Reshaping a nanobody against 4-carboxymuconolactone decarboxylase

A lysine on one of the target's helices is hydrogen-bonded to the backbone of both CDR1 and CDR3 in the starting nanobody. The target is 4-carboxymuconolactone decarboxylase from Propionibacteriaceae. Every structure and outcome here is a computed prediction, untested by experiment.

Target sequence: MTNRINIHKTNKLGIAAVLGMEAYNRRGMDAGLKELVVLRASLLNDCRYCIAMHRRDATKRGETAERLDAVADWPQHRELFTPAEQVALEFTDAVTRIHGEESVPDELYDRVQAAFGEAGTGHLLLTIATINVWNRLAISTRMDPATLEP

Starting nanobody: DVQLVESGGGLVQPGGSLRLSCAASGRTSSIFLIGWFRQAPGKEREFVVAIIINGPTLDAVSLEGRFTISRDNAKNTVYLQINSLRPEDTAVYYCASADYVLPGLYYYPGAYDYWGQGTLVTVSS

Numbering is sequential along each chain, and that lysine is Lys12. Mutations are always in the binder, and each trial is compared with the working design, the best so far.

Trial 1 is P56V/Y100W. In CDR2, Pro56 rests against the target's Leu19, Gly20 and Ala23; in CDR3, Tyr100 lies on its His8 and Lys9. The pair is predicted to improve affinity and becomes the working design. Val56 keeps only Gly20, Trp100 covers Asn6 and Lys9, and the binder's Ile53 and Asn54 now meet the target's Leu13 and Ala16. A broader ring or a reseated CDR2 could be responsible.

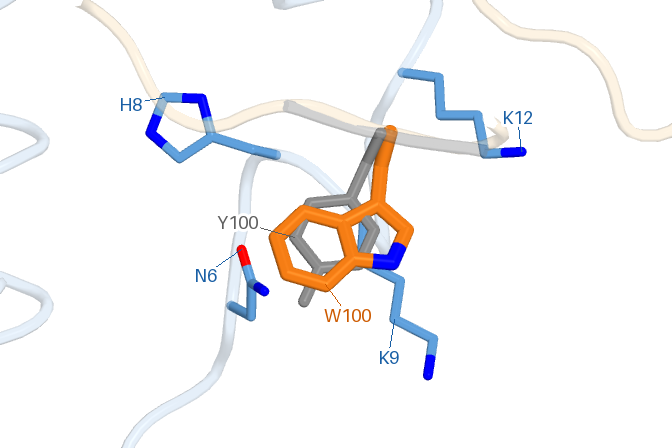
Y100W near Asn6, His8, Lys9 and Lys12, with the old side chain gray, the new one orange and target residues blue. Throughout, dashed lines are the polar contacts of just the one model drawn; the text goes by what most predictions agree on, which may be fewer bonds.

Trial 2 is V56W/V101S. Val56 touches the target's Gly20, while Val101 in CDR3 only grazes its His8. The computed effect is strongly unfavorable. Trp56 reaches the target's Tyr24 and Ser101 makes only glancing contacts, but the binder's Pro103 loses His8, Tyr49 and Met143. The gain in CDR2 may come at the cost of displacing CDR3.

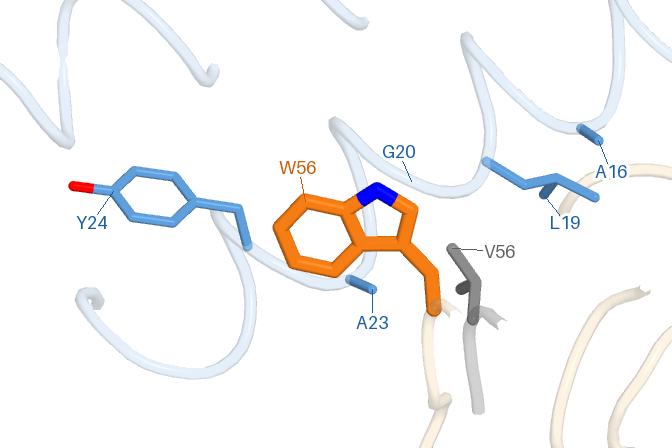
V56W near the target's Leu19, Gly20, Ala23 and Tyr24.

Trial 3 is D59G/Y107G. Asp59 in CDR2 brushes the target's Arg26, and Tyr107 in CDR3 hydrogen-bonds to its Asp57. The model estimates a boost in binding, and both mutations join the working design. Neither glycine makes steady contact, but the binder's Val56 shifts onto Leu19, its Thr57 forms a backbone hydrogen bond to Arg26, and framework Val61 meets the target's Arg61. Removing side chains may let the loops settle closer.

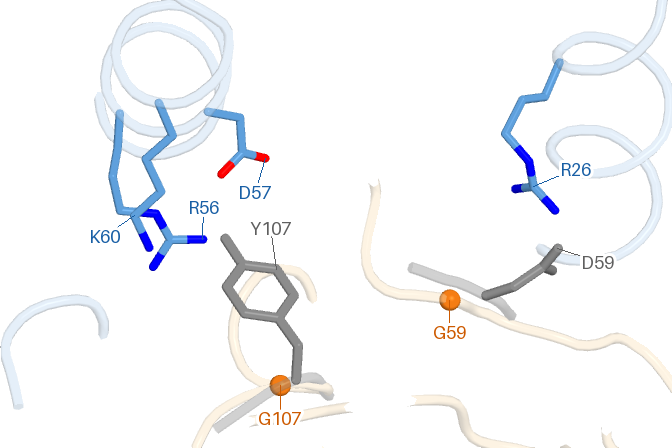
D59G/Y107G near the target's Arg26, Arg56, Asp57 and Lys60.

Trial 4 is T57S/Y106Q. Thr57 has that backbone bond to Arg26, and Tyr106 in CDR3 leans on the target's Leu19. The variant shows a predicted loss in affinity and is set aside. Ser57 keeps the bond, whereas Gln106 has no lasting contact. A polar amide probably covers leucine less well than an aromatic ring does.

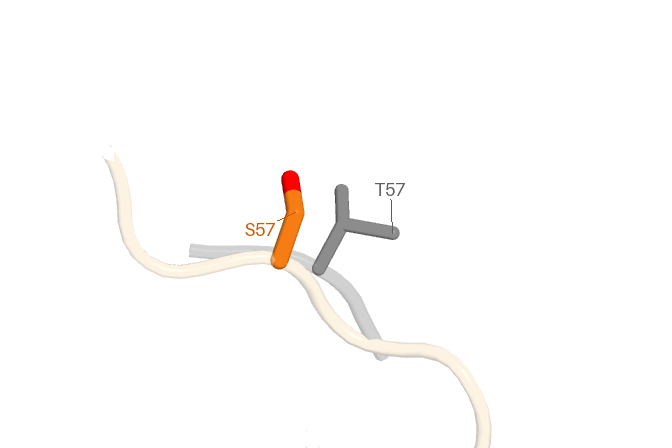
T57S, with no target residue close enough to be drawn.

Trial 5 is S30D/N54V. Ser30 in CDR1 has a backbone hydrogen bond to Lys12; Asn54 sits against the target's Ala16 and hydrogen-bonds to its backbone. Predicted affinity weakens sharply. Asp30 preserves its bond, but Val54 keeps only the packing. Valine has no polar group to replace the amide, a likely cost, though the new charge at 30 may also matter.

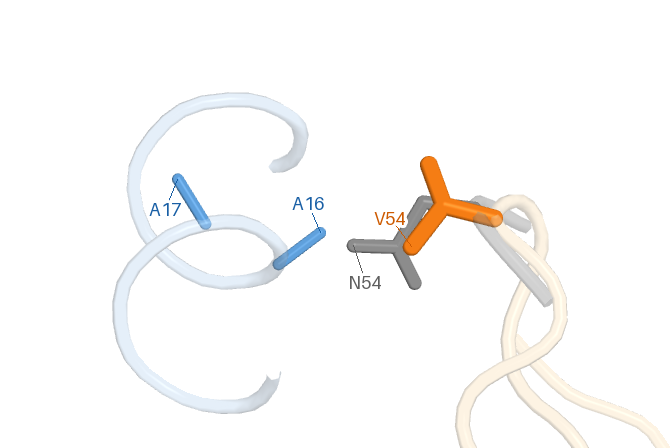
N54V near the target's Ala16 and Ala17.

Trial 6 is V101I/P103R. Val101 skims His8, while Pro103 nestles against the target's His8, Met53 and Met143, with a backbone hydrogen bond to Tyr49. The computed effect is essentially null, so the working design stands. Ile101 remains marginal. Arg103 keeps Tyr49 and Met53 and adds Trp134, a salt bridge to Glu22 and a hydrogen bond to His54. Losing His8 and Met143, and stripping water from a charge, may cancel those gains.

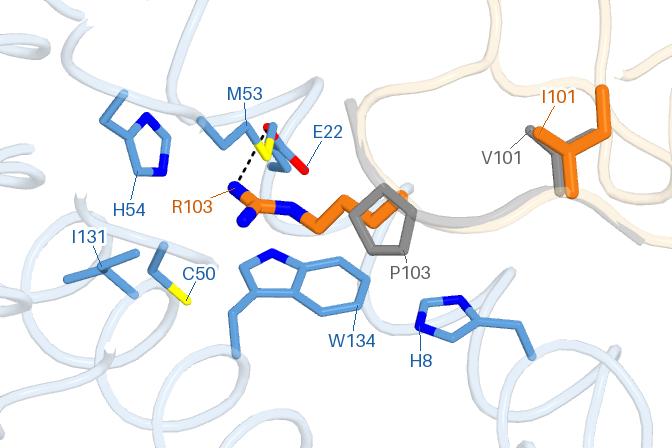
V101I/P103R near the target's His8, Glu22, Met53, His54 and Trp134.

Trial 7 is G104R/L105M, both in CDR3. Gly104 makes a backbone hydrogen bond to the target's Arg56, and Leu105 presses on its Leu148. The model estimates diminished binding. Arg104 forms salt bridges with the target's Glu22 and Asp57 but gives up the backbone bond, and Met105 hardly reaches Leu148. The charge pairs apparently cannot repay the lost close fit.

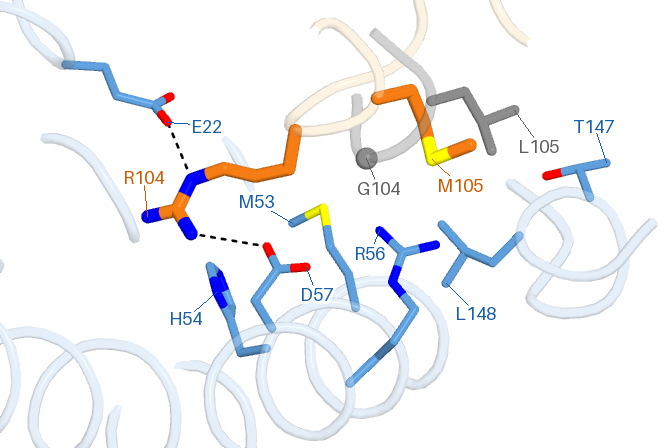
G104R/L105M near the target's Glu22, Arg56, Asp57 and Leu148.

Trial 8 is T57D/Y106R, again replacing the partners of the target's Arg26 and Leu19. The predicted loss in affinity is large. The model cannot place this variant reliably, so no contacts explain the result. A charge against Leu19 is one plausible problem.

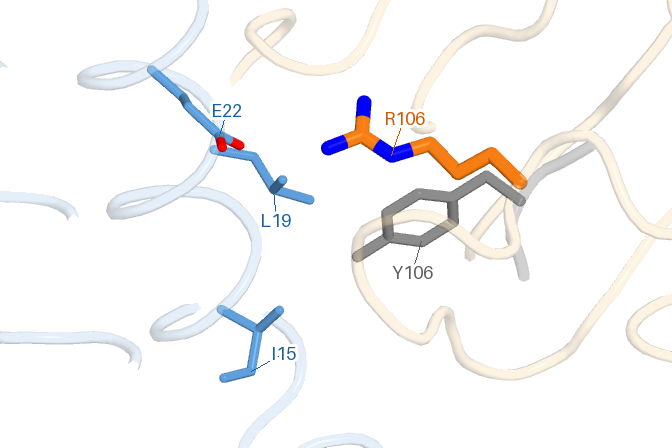
Y106R, laid onto the working design's pose, near the target's Ile15, Leu19 and Glu22.

Trial 9 is V56M/Y106M. Both original residues lie against the target's Leu19. The pair is predicted to weaken affinity greatly. Met56 moves to Gly20, Met106 scarcely meets Leu19, and the binder's Thr57 loses its bond to Arg26. Methionine is nonpolar too, so shape seems to matter as well as hydrophobicity.

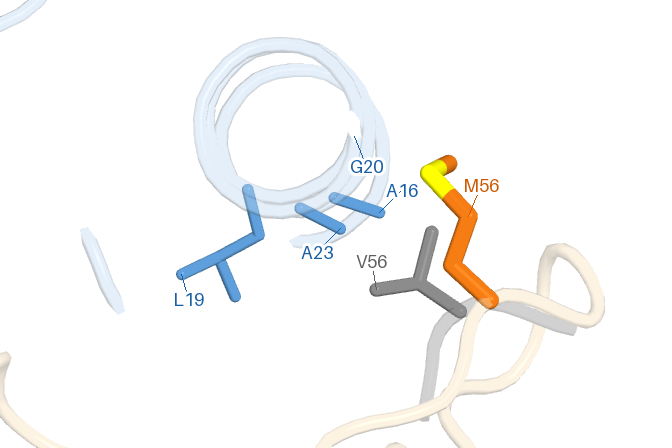
V56M near the target's Ala16, Leu19, Gly20 and Ala23.

Trial 10 is F32V/I52L. Phe32 in CDR1 covers the target's Lys12 and Ala16, and Ile52 in CDR2 touches its Leu19. The computed effect is very unfavorable. Val32 retains only Lys12, and although Leu52 adds Ala16, the binder's Val56, Thr57 and Val61 all lose the partners gained in trial 3. Removing the ring or moving the branch point may shift the nanobody along the helix.

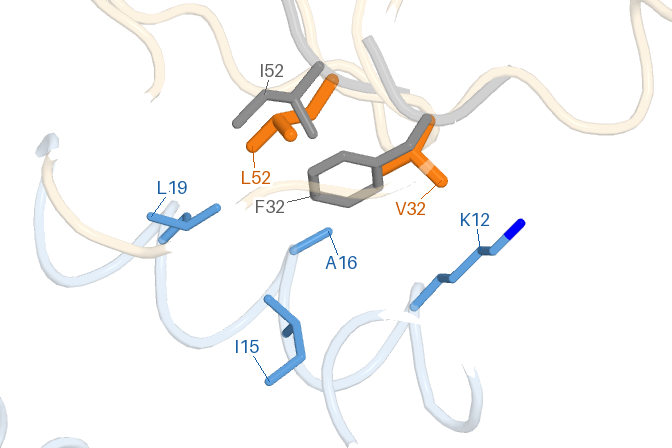
F32V/I52L near the target's Lys12, Ile15, Ala16 and Leu19.

Trial 11 is T57E/L102F. Thr57 bonds to the target's Arg26, and Leu102 in CDR3 rests on its His8. The model estimates little change in binding, and the working design stays. Glu57 only brushes Arg26 despite their opposite charges, while Phe102 spreads across Asn6, His8, Met143 and Thr147. The extra packing may offset the lost bond.

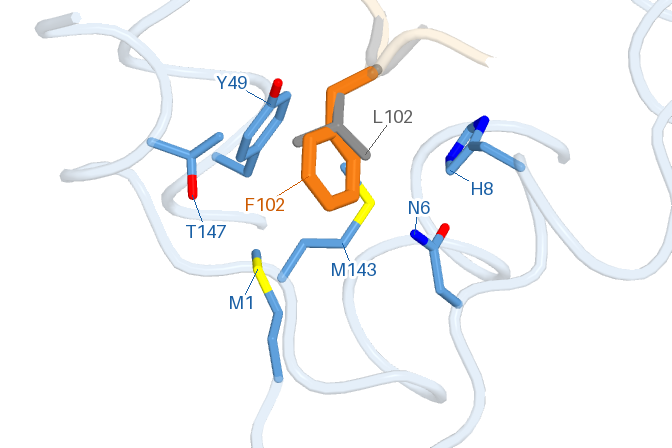
L102F near the target's Asn6, His8, Met143 and Thr147.

Trial 12 is F32Y/Y108W. Phe32 lies on Lys12 and Ala16, and Tyr108 in CDR3 meets the target's Pro150. Predicted affinity is about unchanged, and neither mutation is kept. Tyr32 holds Lys12 alone, and Trp108 stays on Pro150. Val32 also lost Ala16, so the ring itself may matter more than that contact.

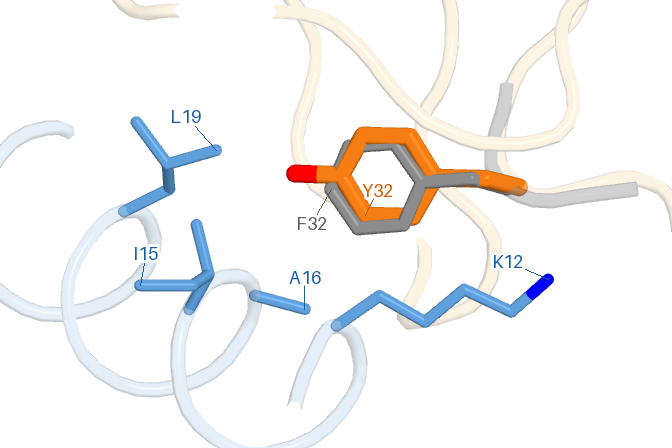
F32Y near the target's Lys12, Ile15, Ala16 and Leu19.

Trial 13 is D99E/Y108V. Asp99 in CDR3 has a backbone hydrogen bond to Lys12, and Tyr108 touches Pro150. The pair leaves predicted affinity much as it is and is dropped. Glu99 keeps the bond, while Val108 leaves the interface, suggesting that the Pro150 contact contributes little.

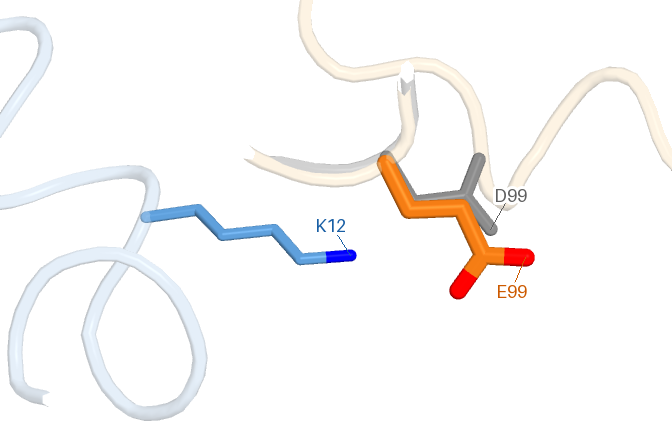
D99E near the target's Lys12.

Trial 14 is I53L/D99N. Ile53 sits on the target's Leu13, and Asp99 bonds to Lys12. The computed effect is close to null, so nothing is carried forward. Both contacts survive. Because the bond at 99 uses the backbone, the negative charge appears dispensable.

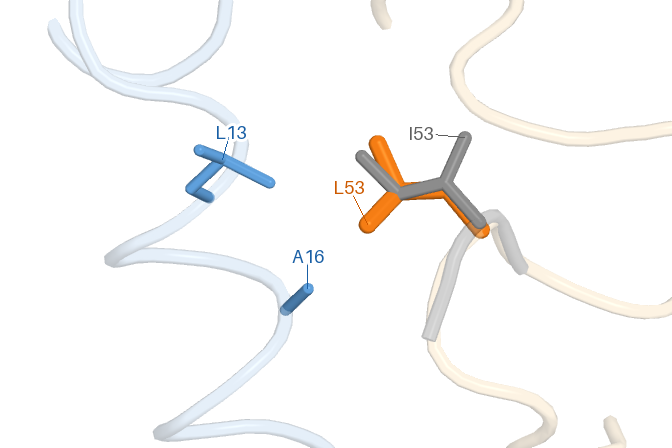
I53L near the target's Leu13 and Ala16.

Trial 15 is I53L/L102I. The original residues touch the target's Leu13 and His8, respectively. The model estimates greatly diminished binding. Leu53 makes only faint contacts, Ile102 trades His8 for Tyr49, and the contacts around CDR2 rearrange. Since I53L was tolerated in trial 14, suspicion falls on Ile102, whose branch next to the backbone may distort CDR3.

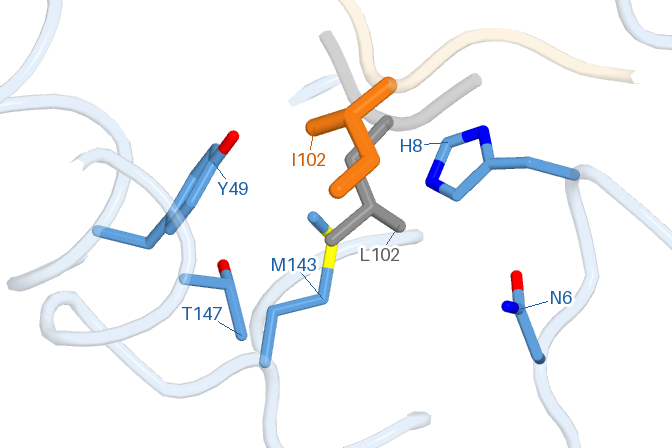
L102I near the target's Asn6, His8, Tyr49, Met143 and Thr147.

The best design overall comes from trial 3 and carries P56V/D59G/Y100W/Y107G. It has a confidently modelled interface and is predicted to bind far better than the start.

Final nanobody: DVQLVESGGGLVQPGGSLRLSCAASGRTSSIFLIGWFRQAPGKEREFVVAIIINGVTLGAVSLEGRFTISRDNAKNTVYLQINSLRPEDTAVYYCASADWVLPGLYGYPGAYDYWGQGTLVTVSS

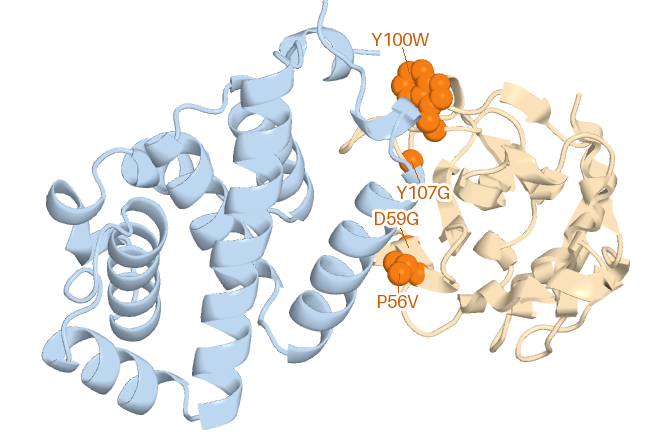
The final complex, with the target pale blue, the binder pale orange and the mutated side chains as orange spheres.

Because mutations came in pairs, preferences at single positions remain inferences. The predictions favor close nonpolar cover of the target's helix from Lys12 to Leu19, with binder rings at 32 and 106, Ile52 and a compact Val56, plus the amide of Asn54 bonding to Ala16. In CDR3 they favor Trp100 over Asn6 and Lys9, leucine or phenylalanine at 102 on His8, Pro103 or Arg103 against Met53, and Leu105 on Leu148. They also favor glycine at 59 and 107, and backbone hydrogen bonds from binder residues 30, 99, 103 and 104 to the target's Lys12, Tyr49 and Arg56. Positions 99 and 108 look tolerant.

The predictions argue against long or bulky side chains at 56, glutamine, arginine or methionine at 106, isoleucine at 102, and giving up Gly104 for salt bridges.